# Fitting a nanobody to a BrnT family toxin

An aspartate on one of the target's strands offers a binder both a negative charge and backbone hydrogen bonds, with aromatic side chains close by. The target is a BrnT family toxin from Acidobacteriota, possibly a single domain of it, and the binder is a nanobody.

Target sequence: MKFEWDATNVSHIARHKVTPDEAEQALRNDPFDLCYEMVGGEERWTSIGHADNLRVLLLVWTLRGEEVVRVVTARGASKTAGRVYLREKGFGL

Starting nanobody: QVQLVETGGGLVQPGGSLRLSCTASGFTFSHRAMTWYRQAPGKQRELVAVIVAYDGSTNYTDSVRGRFTISRDNTKNMVYLQMNSLKPEDTAVYYCNVPRSSSWGQGTQVTVSS

Predicted structure:
């Protein structure tokens, strides 16, 4: 899994205190795929996943070609969504 | 690792039907969206259909809408593509995939010819 990072999307997710490493981890840690849509001829995916420290993120991303993931936005999941996600993943009770 | 095995392709006359199957492993199938792509000779691989795990919603490229139906069986880790009213333009190798995976199966050939 390869990622496309530039100053634009790095600074965009930094507004929500998310690093590229956290976003990559969340998409690698077997995330839930929540939505798909086509916006202006570009595919958009919404997923919920966790960083390696169990911070739960909501991510909007797209594919560039077949293999390169571009994160469009990422932010911390709501408290409720985070708890539901961690329960479904089996991280404690 | 992601493994995907497509079956069910074949030769069919225009107006005919085929049902493709895909067996998936190496990830939590019930959490992930599944996709079908196709690639005609000399063309780029194109998205055909999507099924989202969370709510079961579907999306289709315009050229197949109303003719193709994507479905899934989470108990069997399988995704399907029911293809009706087939046209010569549907001739391609068909692939299933899971988003963000660079692992592709061999695909299954669909040939629509009179």
């Amino acid at each position: 899994m390869k990622f496309e990072w530039d100053a634009t999307n790095v600074s965009h997710i930094a507004r929500h205190k998310v690093t590229p490493d956290e976003a990559e981890q969340a998409l690698r840690n077997d995330p839930f795929d929540l939505c798909y849509e086509m916006v202006g001829g570009e595919e958009r995916w919404t997923s919920i996943g966790h960083a390696d420290n169990l911070r739960v993120l909501l991510l909007v991303w797209t594919l560039r070609g077949e293999e390169v993931v571009r994160v469009v936005t990422a932010r911390g999941a709501s408290k409720t969504a985070g708890r539901v996600y961690l329960r479904e993943k089996g991280f404690g009770l | 690792q992601v493994q995907l095995v497509e079956t069910g392709g074949g030769l069919v006359q225009p107006g005919g039907s085929l049902r493709l199957s895909c067996t998936a492993s190496g990830f939590t199938f019930s959490h992930r969206a599944m996709t079908w792509y196709r690639q005609a000779p000399g063309k780029q691989r194109e998205l055909v259909a999507v099924i989202v795990a969370y709510d079961g919603s579907t999306n289709y490229t315009d050229s197949v809408r109303g003719r193709f139906t994507i479905s899934r069986d989470n108990t069997k880790n399988m995704v399907y593509l029911q293809m009706n009213s087939l046209k010569p333009e549907d001739t391609a190798v068909y692939y299933c995939n899971v988003p963000r995976s660079s692992s592709w199966g061999q695909g299954t050939q669909v040939t629509v010819s009179s």

All structures and outcomes here are computed, so even a plausible effect on binding is only a prediction. Numbering runs sequentially along each chain, with no antibody scheme. Each mutant is built from, and compared with, the best design so far.

## 1. P99A

Is the P99A mutant predicted to lose affinity for the target? Yes, affinity falls. In the binder's CDR3, alanine rests against target W45 and W61 as proline does, but neighboring R100 loses touch with target V69. Proline's rigid ring may help hold the loop in place, so it stays.

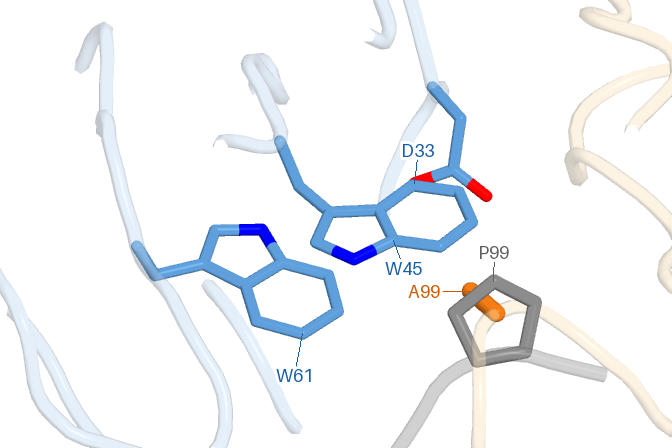
P99A beside target D33, W45 and W61, with the old side chain gray, the new one orange and target residues blue. Here and below, any dashes link polar atoms that lie close in one sampled model; the description keeps to bonds found in a majority of the models.

## 2. H31D and R32M

Would H31D with R32M be a gain or a loss for binding? A predicted loss. In CDR1, the new aspartate keeps histidine's backbone bond to target D33 and forms a salt bridge with target K89, but sits near the like-charged target D30. Methionine gives up arginine's salt bridge to target D33 and only grazes the surface. Either replacement could be costly on this acidic stretch.

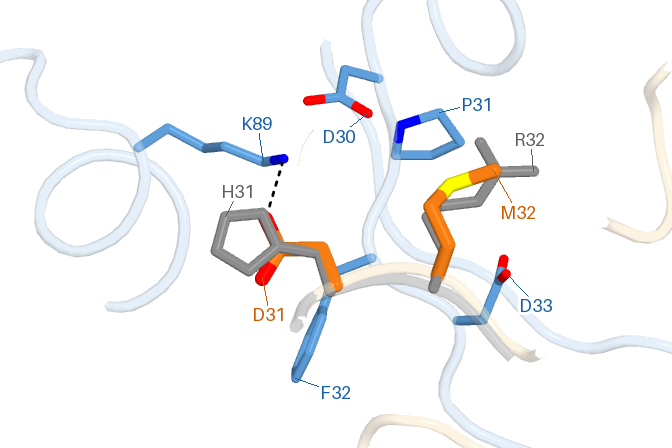
H31D and R32M with target D30, F32, D33 and K89.

## 3. S102G

Is the S102G mutant predicted to be better, worse or tied? Better. The CDR3 serine lies against target E67, which glycine hardly reaches, while binder H31 gains a hydrogen bond to target D30. Glycine may let the loop settle more comfortably, though the local contacts do not explain the gain. S102G is carried forward.

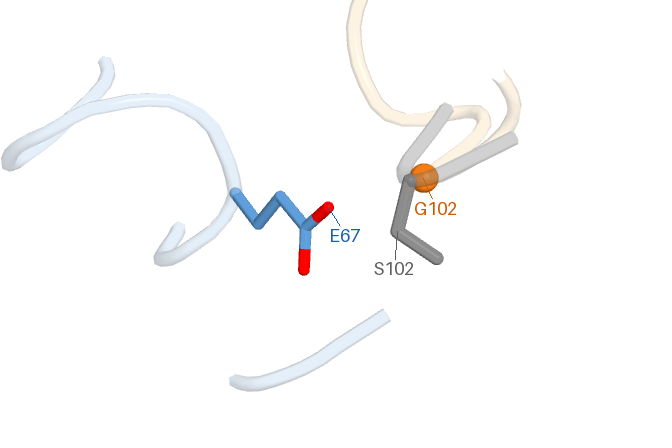
S102G beside target E67.

## 4. T28D and T35Q

Before T28D and T35Q go on the order sheet, are they expected to hurt binding? Yes, binding suffers. In CDR1, T28 hydrogen-bonds to target D30. Aspartate manages a backbone bond but brings like charges together, and binder H31 loses its own bond to that residue. Glutamine at 35 meets target W45 as threonine does. Repulsion is a plausible cause, although the replacements are not separated.

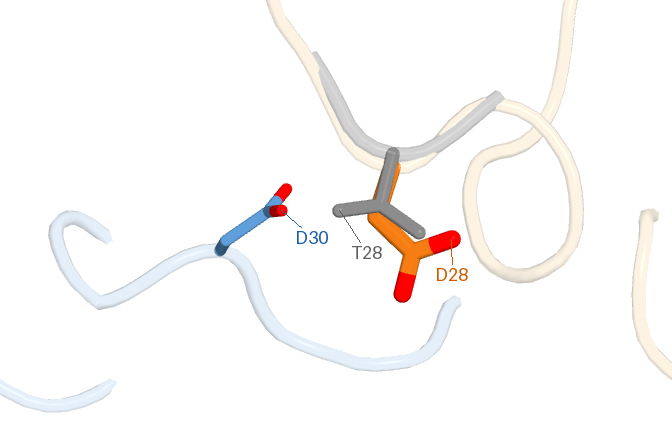
T28D beside target D30.

## 5. V52T and D55L

Are V52T and D55L worth making? Probably, yes: a gain in binding is predicted. In CDR2, threonine is about valine's size and keeps its contacts with target L34 and C35. Binder A53 gains a backbone bond to target D33, while Y54 leaves target L34.

Position 55 has no lasting target contact before or after, though removing its negative charge may suit an acidic site. The credit cannot be divided, and both replacements are carried forward.

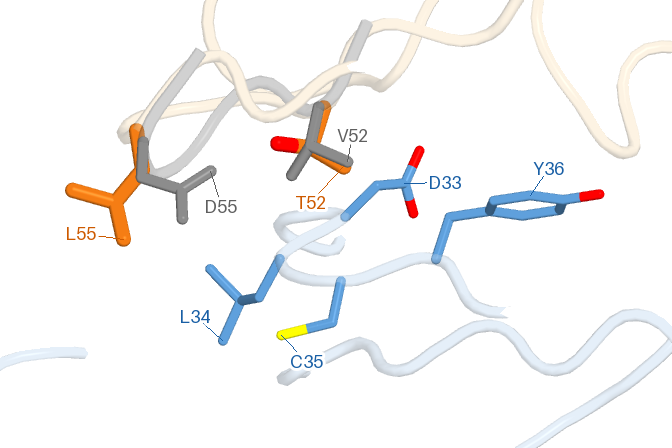
V52T and D55L with target D33, L34, C35 and Y36.

## 6. Y54L

Is Y54L predicted to be deleterious to binding? No, it is about neutral. The CDR2 tyrosine now has no steady hold on the target, whereas leucine nestles against target F32 and L34. That extra hydrophobic contact brings no clear benefit, and tyrosine stays.

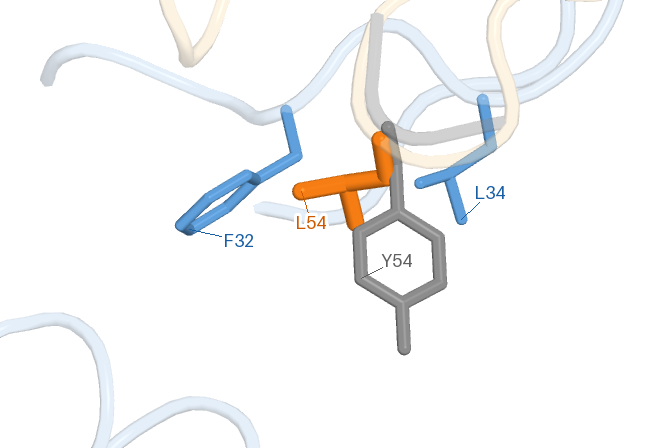
Y54L beside target F32 and L34.

## 7. A33K and G102K

Does the mutant with A33K and G102K lose predicted affinity? Yes, a great deal. Beforehand, A33 in CDR1 fits against target D33 and W45, and G102 in CDR3 skims target E67. With the lysines, no reliable bound arrangement emerges, so their contacts are unknown. A long side chain may not fit in alanine's space, even beside an opposite charge, but either lysine could be responsible.

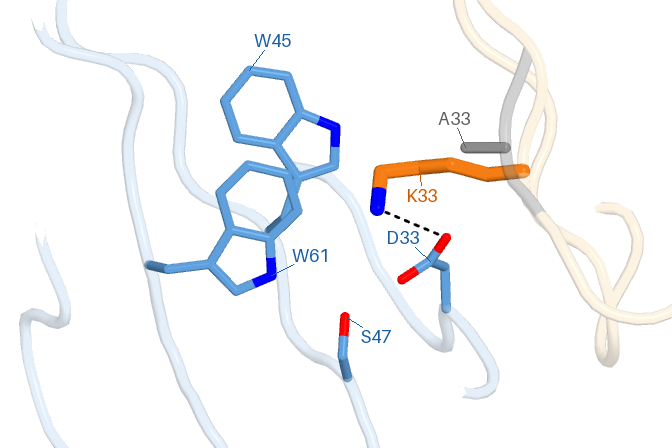
A33K with target D33, W45 and W61.

## 8. R32M and P99E

Would R32M with P99E be a gain or a loss? A large predicted loss. Methionine again removes the CDR1 salt bridge to target D33. Glutamate keeps proline's contacts with target W45 and W61 and reaches target L63, but places a charge among hydrophobic side chains. As with P99A, binder R100 slips off target V69. Both replacements may contribute.

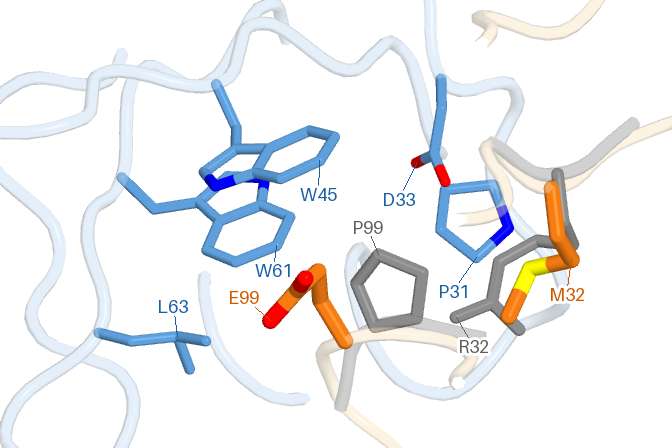
P99E and R32M with target D33, W45, W61 and L63.

## 9. T28D and T52Y

Does the mutant with T28D and T52Y come out better, worse or tied? Far worse, by prediction. The original threonines bond to target D30 and lie against target L34 and C35, respectively, but the mutant cannot be placed on the target with confidence. T28D has already appeared in a milder loss, which suggests, without proving, that tyrosine is too bulky at 52.

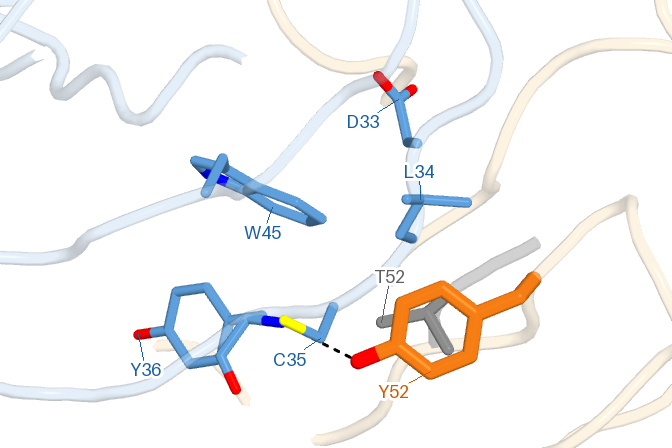
T52Y with target L34, C35 and Y36.

## 10. R100I and G102D

Before ordering R100I with G102D, should we expect them to hurt binding? Yes, binding is predicted to suffer. In CDR3, isoleucine keeps arginine's contacts with target M1, W61 and V69 and adds L27, but loses the salt bridge to target D33. Aspartate at 102 bonds to the backbone of target M1, where glycine only brushes target E67.

Elsewhere, binder H31, L47 and T52 lose contacts with target D30, Y36 and L34, respectively. The cost may lie in this wider shift.

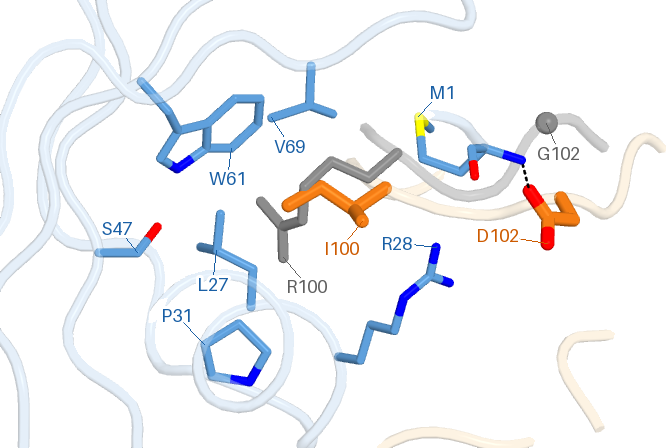
R100I and G102D with target M1, L27, W61 and V69.

## 11. H31M

Is H31M worth making? Probably not; binding is predicted to fall sharply. Methionine keeps the backbone bond to target D33 and the contact with target F32, and extends to target Y85 and K89. However, it abandons histidine's hydrogen bond and packing with target D30. This lone replacement suggests that a compact, polar ring suits the spot better than a flexible, greasy chain.

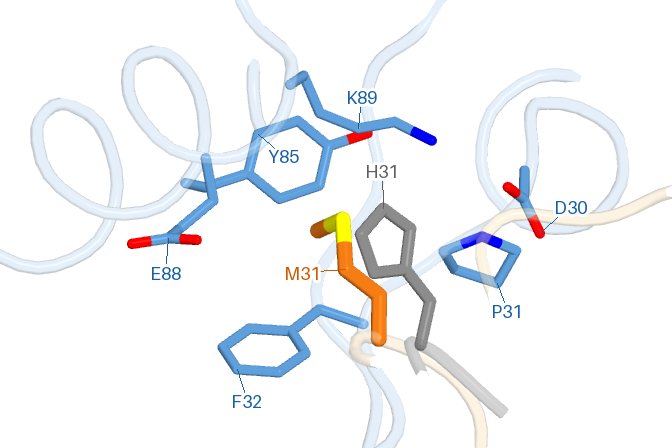
H31M with target D30, F32, Y85 and K89.

## 12. A33G and V50N

Are A33G and V50N together deleterious to binding? No, they are predicted to be roughly neutral. Glycine keeps the backbone bond to target D33 but loses alanine's packing there and on target W45. In CDR2, asparagine takes over valine's contacts with target Y36 and W45. Binder T35 and L47 also lose contacts with those rings, so some thinning of the packing seems tolerable. Neither replacement is kept.

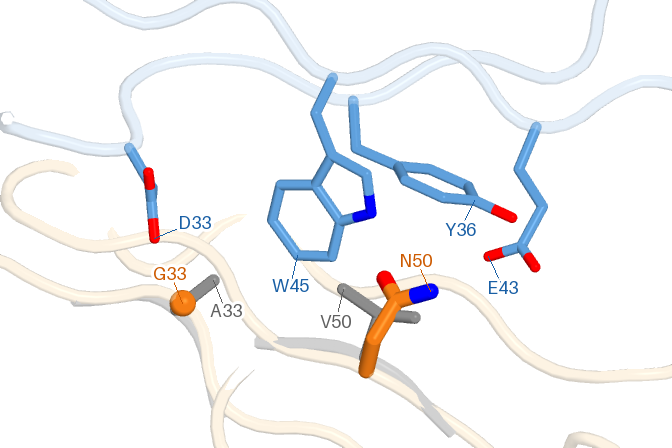
V50N and A33G with target D33, Y36 and W45.

## 13. T28S and A53G

Does the mutant with T28S and A53G lose affinity? Yes, a loss is predicted. Serine lacks threonine's hydrogen bond to target D30, and binder H31 loses its bond there too, although binder R32 gains a salt bridge to it. Glycine at 53 retains the backbone bond to target D33. Each replacement removes a methyl group, which may loosen the two loops.

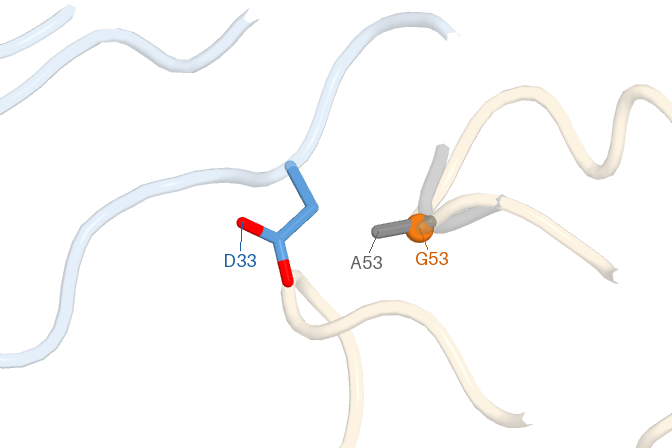
A53G beside target D33.

## 14. H31K and R32Y

Would H31K with R32Y be a gain or a loss? A heavy loss is predicted. Lysine keeps the contact with target F32 and the backbone bond to target D33, but drops histidine's hold on target D30. Tyrosine bonds to D30 instead, at the price of arginine's salt bridge to D33. Moving the positive charge along CDR1 does not appear to recreate the original fit.

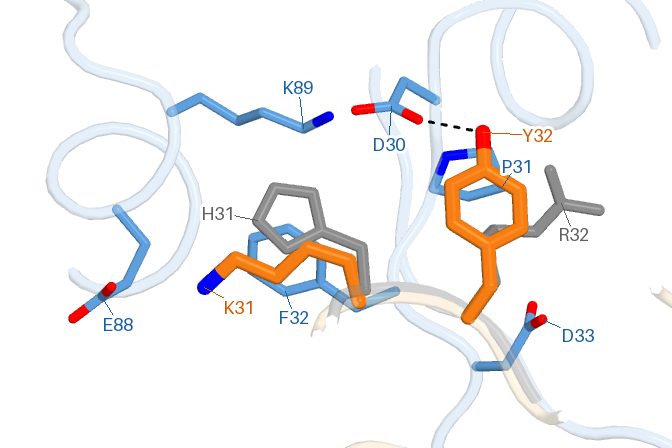
H31K and R32Y with target D30, F32 and D33.

## 15. A33P and V50A

Is the mutant with A33P and V50A better, worse or tied? Far worse in predicted binding. Proline still touches target D33 and W45, and alanine at 50 still meets target Y36 and W45. But proline has no amide hydrogen to donate, and the backbone bonds to target D33 vanish from binder positions 31, 33 and 53. Binder T28 also lets go of target D30. Broken backbone pairing is the likeliest cause, though V50A may add to it.

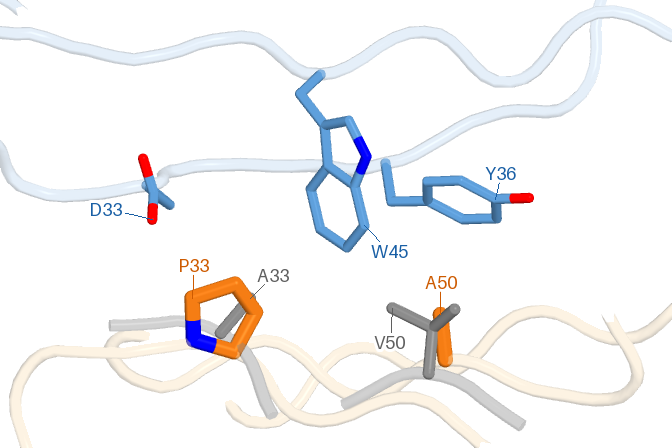
A33P and V50A with target D33, Y36 and W45.

## 16. T35I and R100K

Before T35I and R100K are ordered, are they expected to hurt binding? Yes, severely. Isoleucine lies against target W45 as threonine does. Lysine keeps arginine's contacts with target M1, W61 and V69 and adds L27, but forms no salt bridge to target D33. An unpaired charge in hydrophobic surroundings may be costly, although the contacts do not settle which replacement matters more.

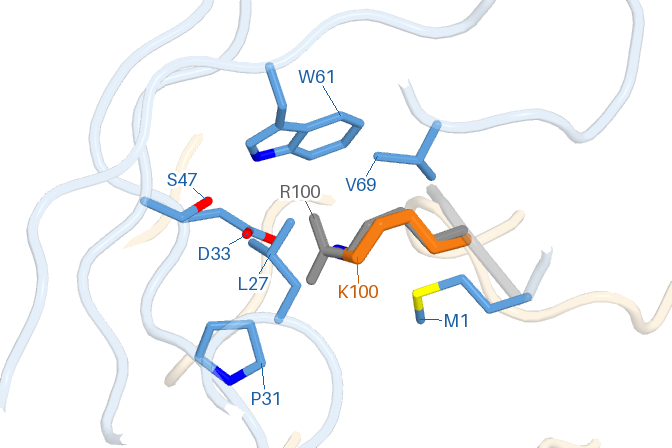
R100K with target M1, L27, D33, W61 and V69.

## 17. Y54F and R100Y

Are Y54F and R100Y worth making? Probably, yes: binding is predicted to improve. Phenylalanine at 54 settles onto target F32 and L34, where tyrosine has no steady contact. Tyrosine at 100 gives up arginine's salt bridge but packs among target M1, L27, W61 and V69 and hydrogen-bonds to the backbone of L27.

Since leucine at 54 makes similar contacts without a gain, Y100 may contribute more, but neither replacement is tested alone. Both are kept.

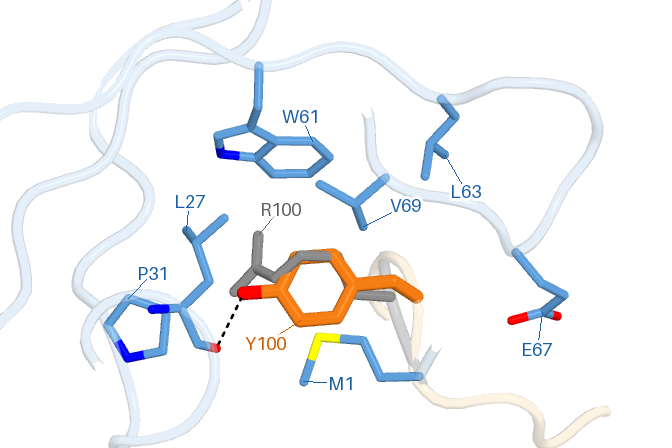
R100Y with target M1, L27, W61 and V69.

## What this target wants

The best design overall carries V52T, Y54F, D55L, R100Y and S102G. It is predicted to bind far better than the starting nanobody, with a confidently modelled interface.

Final sequence: QVQLVETGGGLVQPGGSLRLSCTASGFTFSHRAMTWYRQAPGKQRELVAVITAFLGSTNYTDSVRGRFTISRDNTKNMVYLQMNSLKPEDTAVYYCNVPYSGSWGQGTQVTVSS

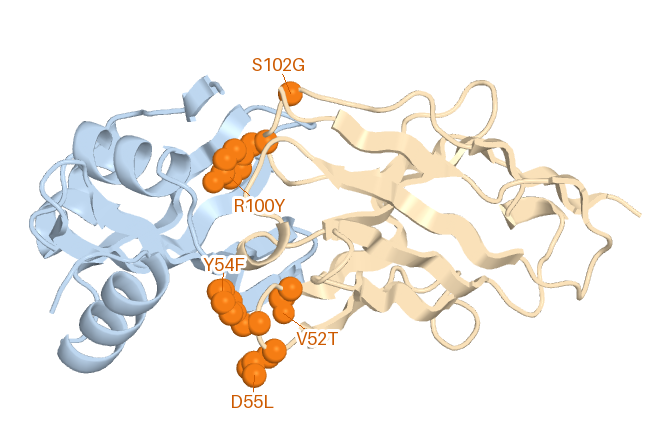
The final complex, with the target pale blue, the binder pale orange and side chains that differ from the start as orange spheres.

The predictions favor a binder centered on target D33, with backbone bonds from positions 31, 33 and 53 and a salt bridge from R32. Binder T28 and H31 supply uncharged hydrogen bonds to target D30, and histidine has the clearest support from a single replacement. Positions 33 and 52 appear to need small side chains, while position 50 seems more forgiving.

In CDR3, the predictions favor proline at 99 against target W45 and W61, and glycine at 102. At 100 they favor tyrosine, which combines hydrophobic packing with a hydrogen bond to the target's backbone. Phenylalanine at 54 covers target F32 and L34, though its separate value is uncertain.

They disfavor acidic side chains near target D30, proline or bulk at binder position 33, bulk at 52, and glutamate at 99 or lysine at 100. Most of these warnings come from paired replacements, so they remain inferences.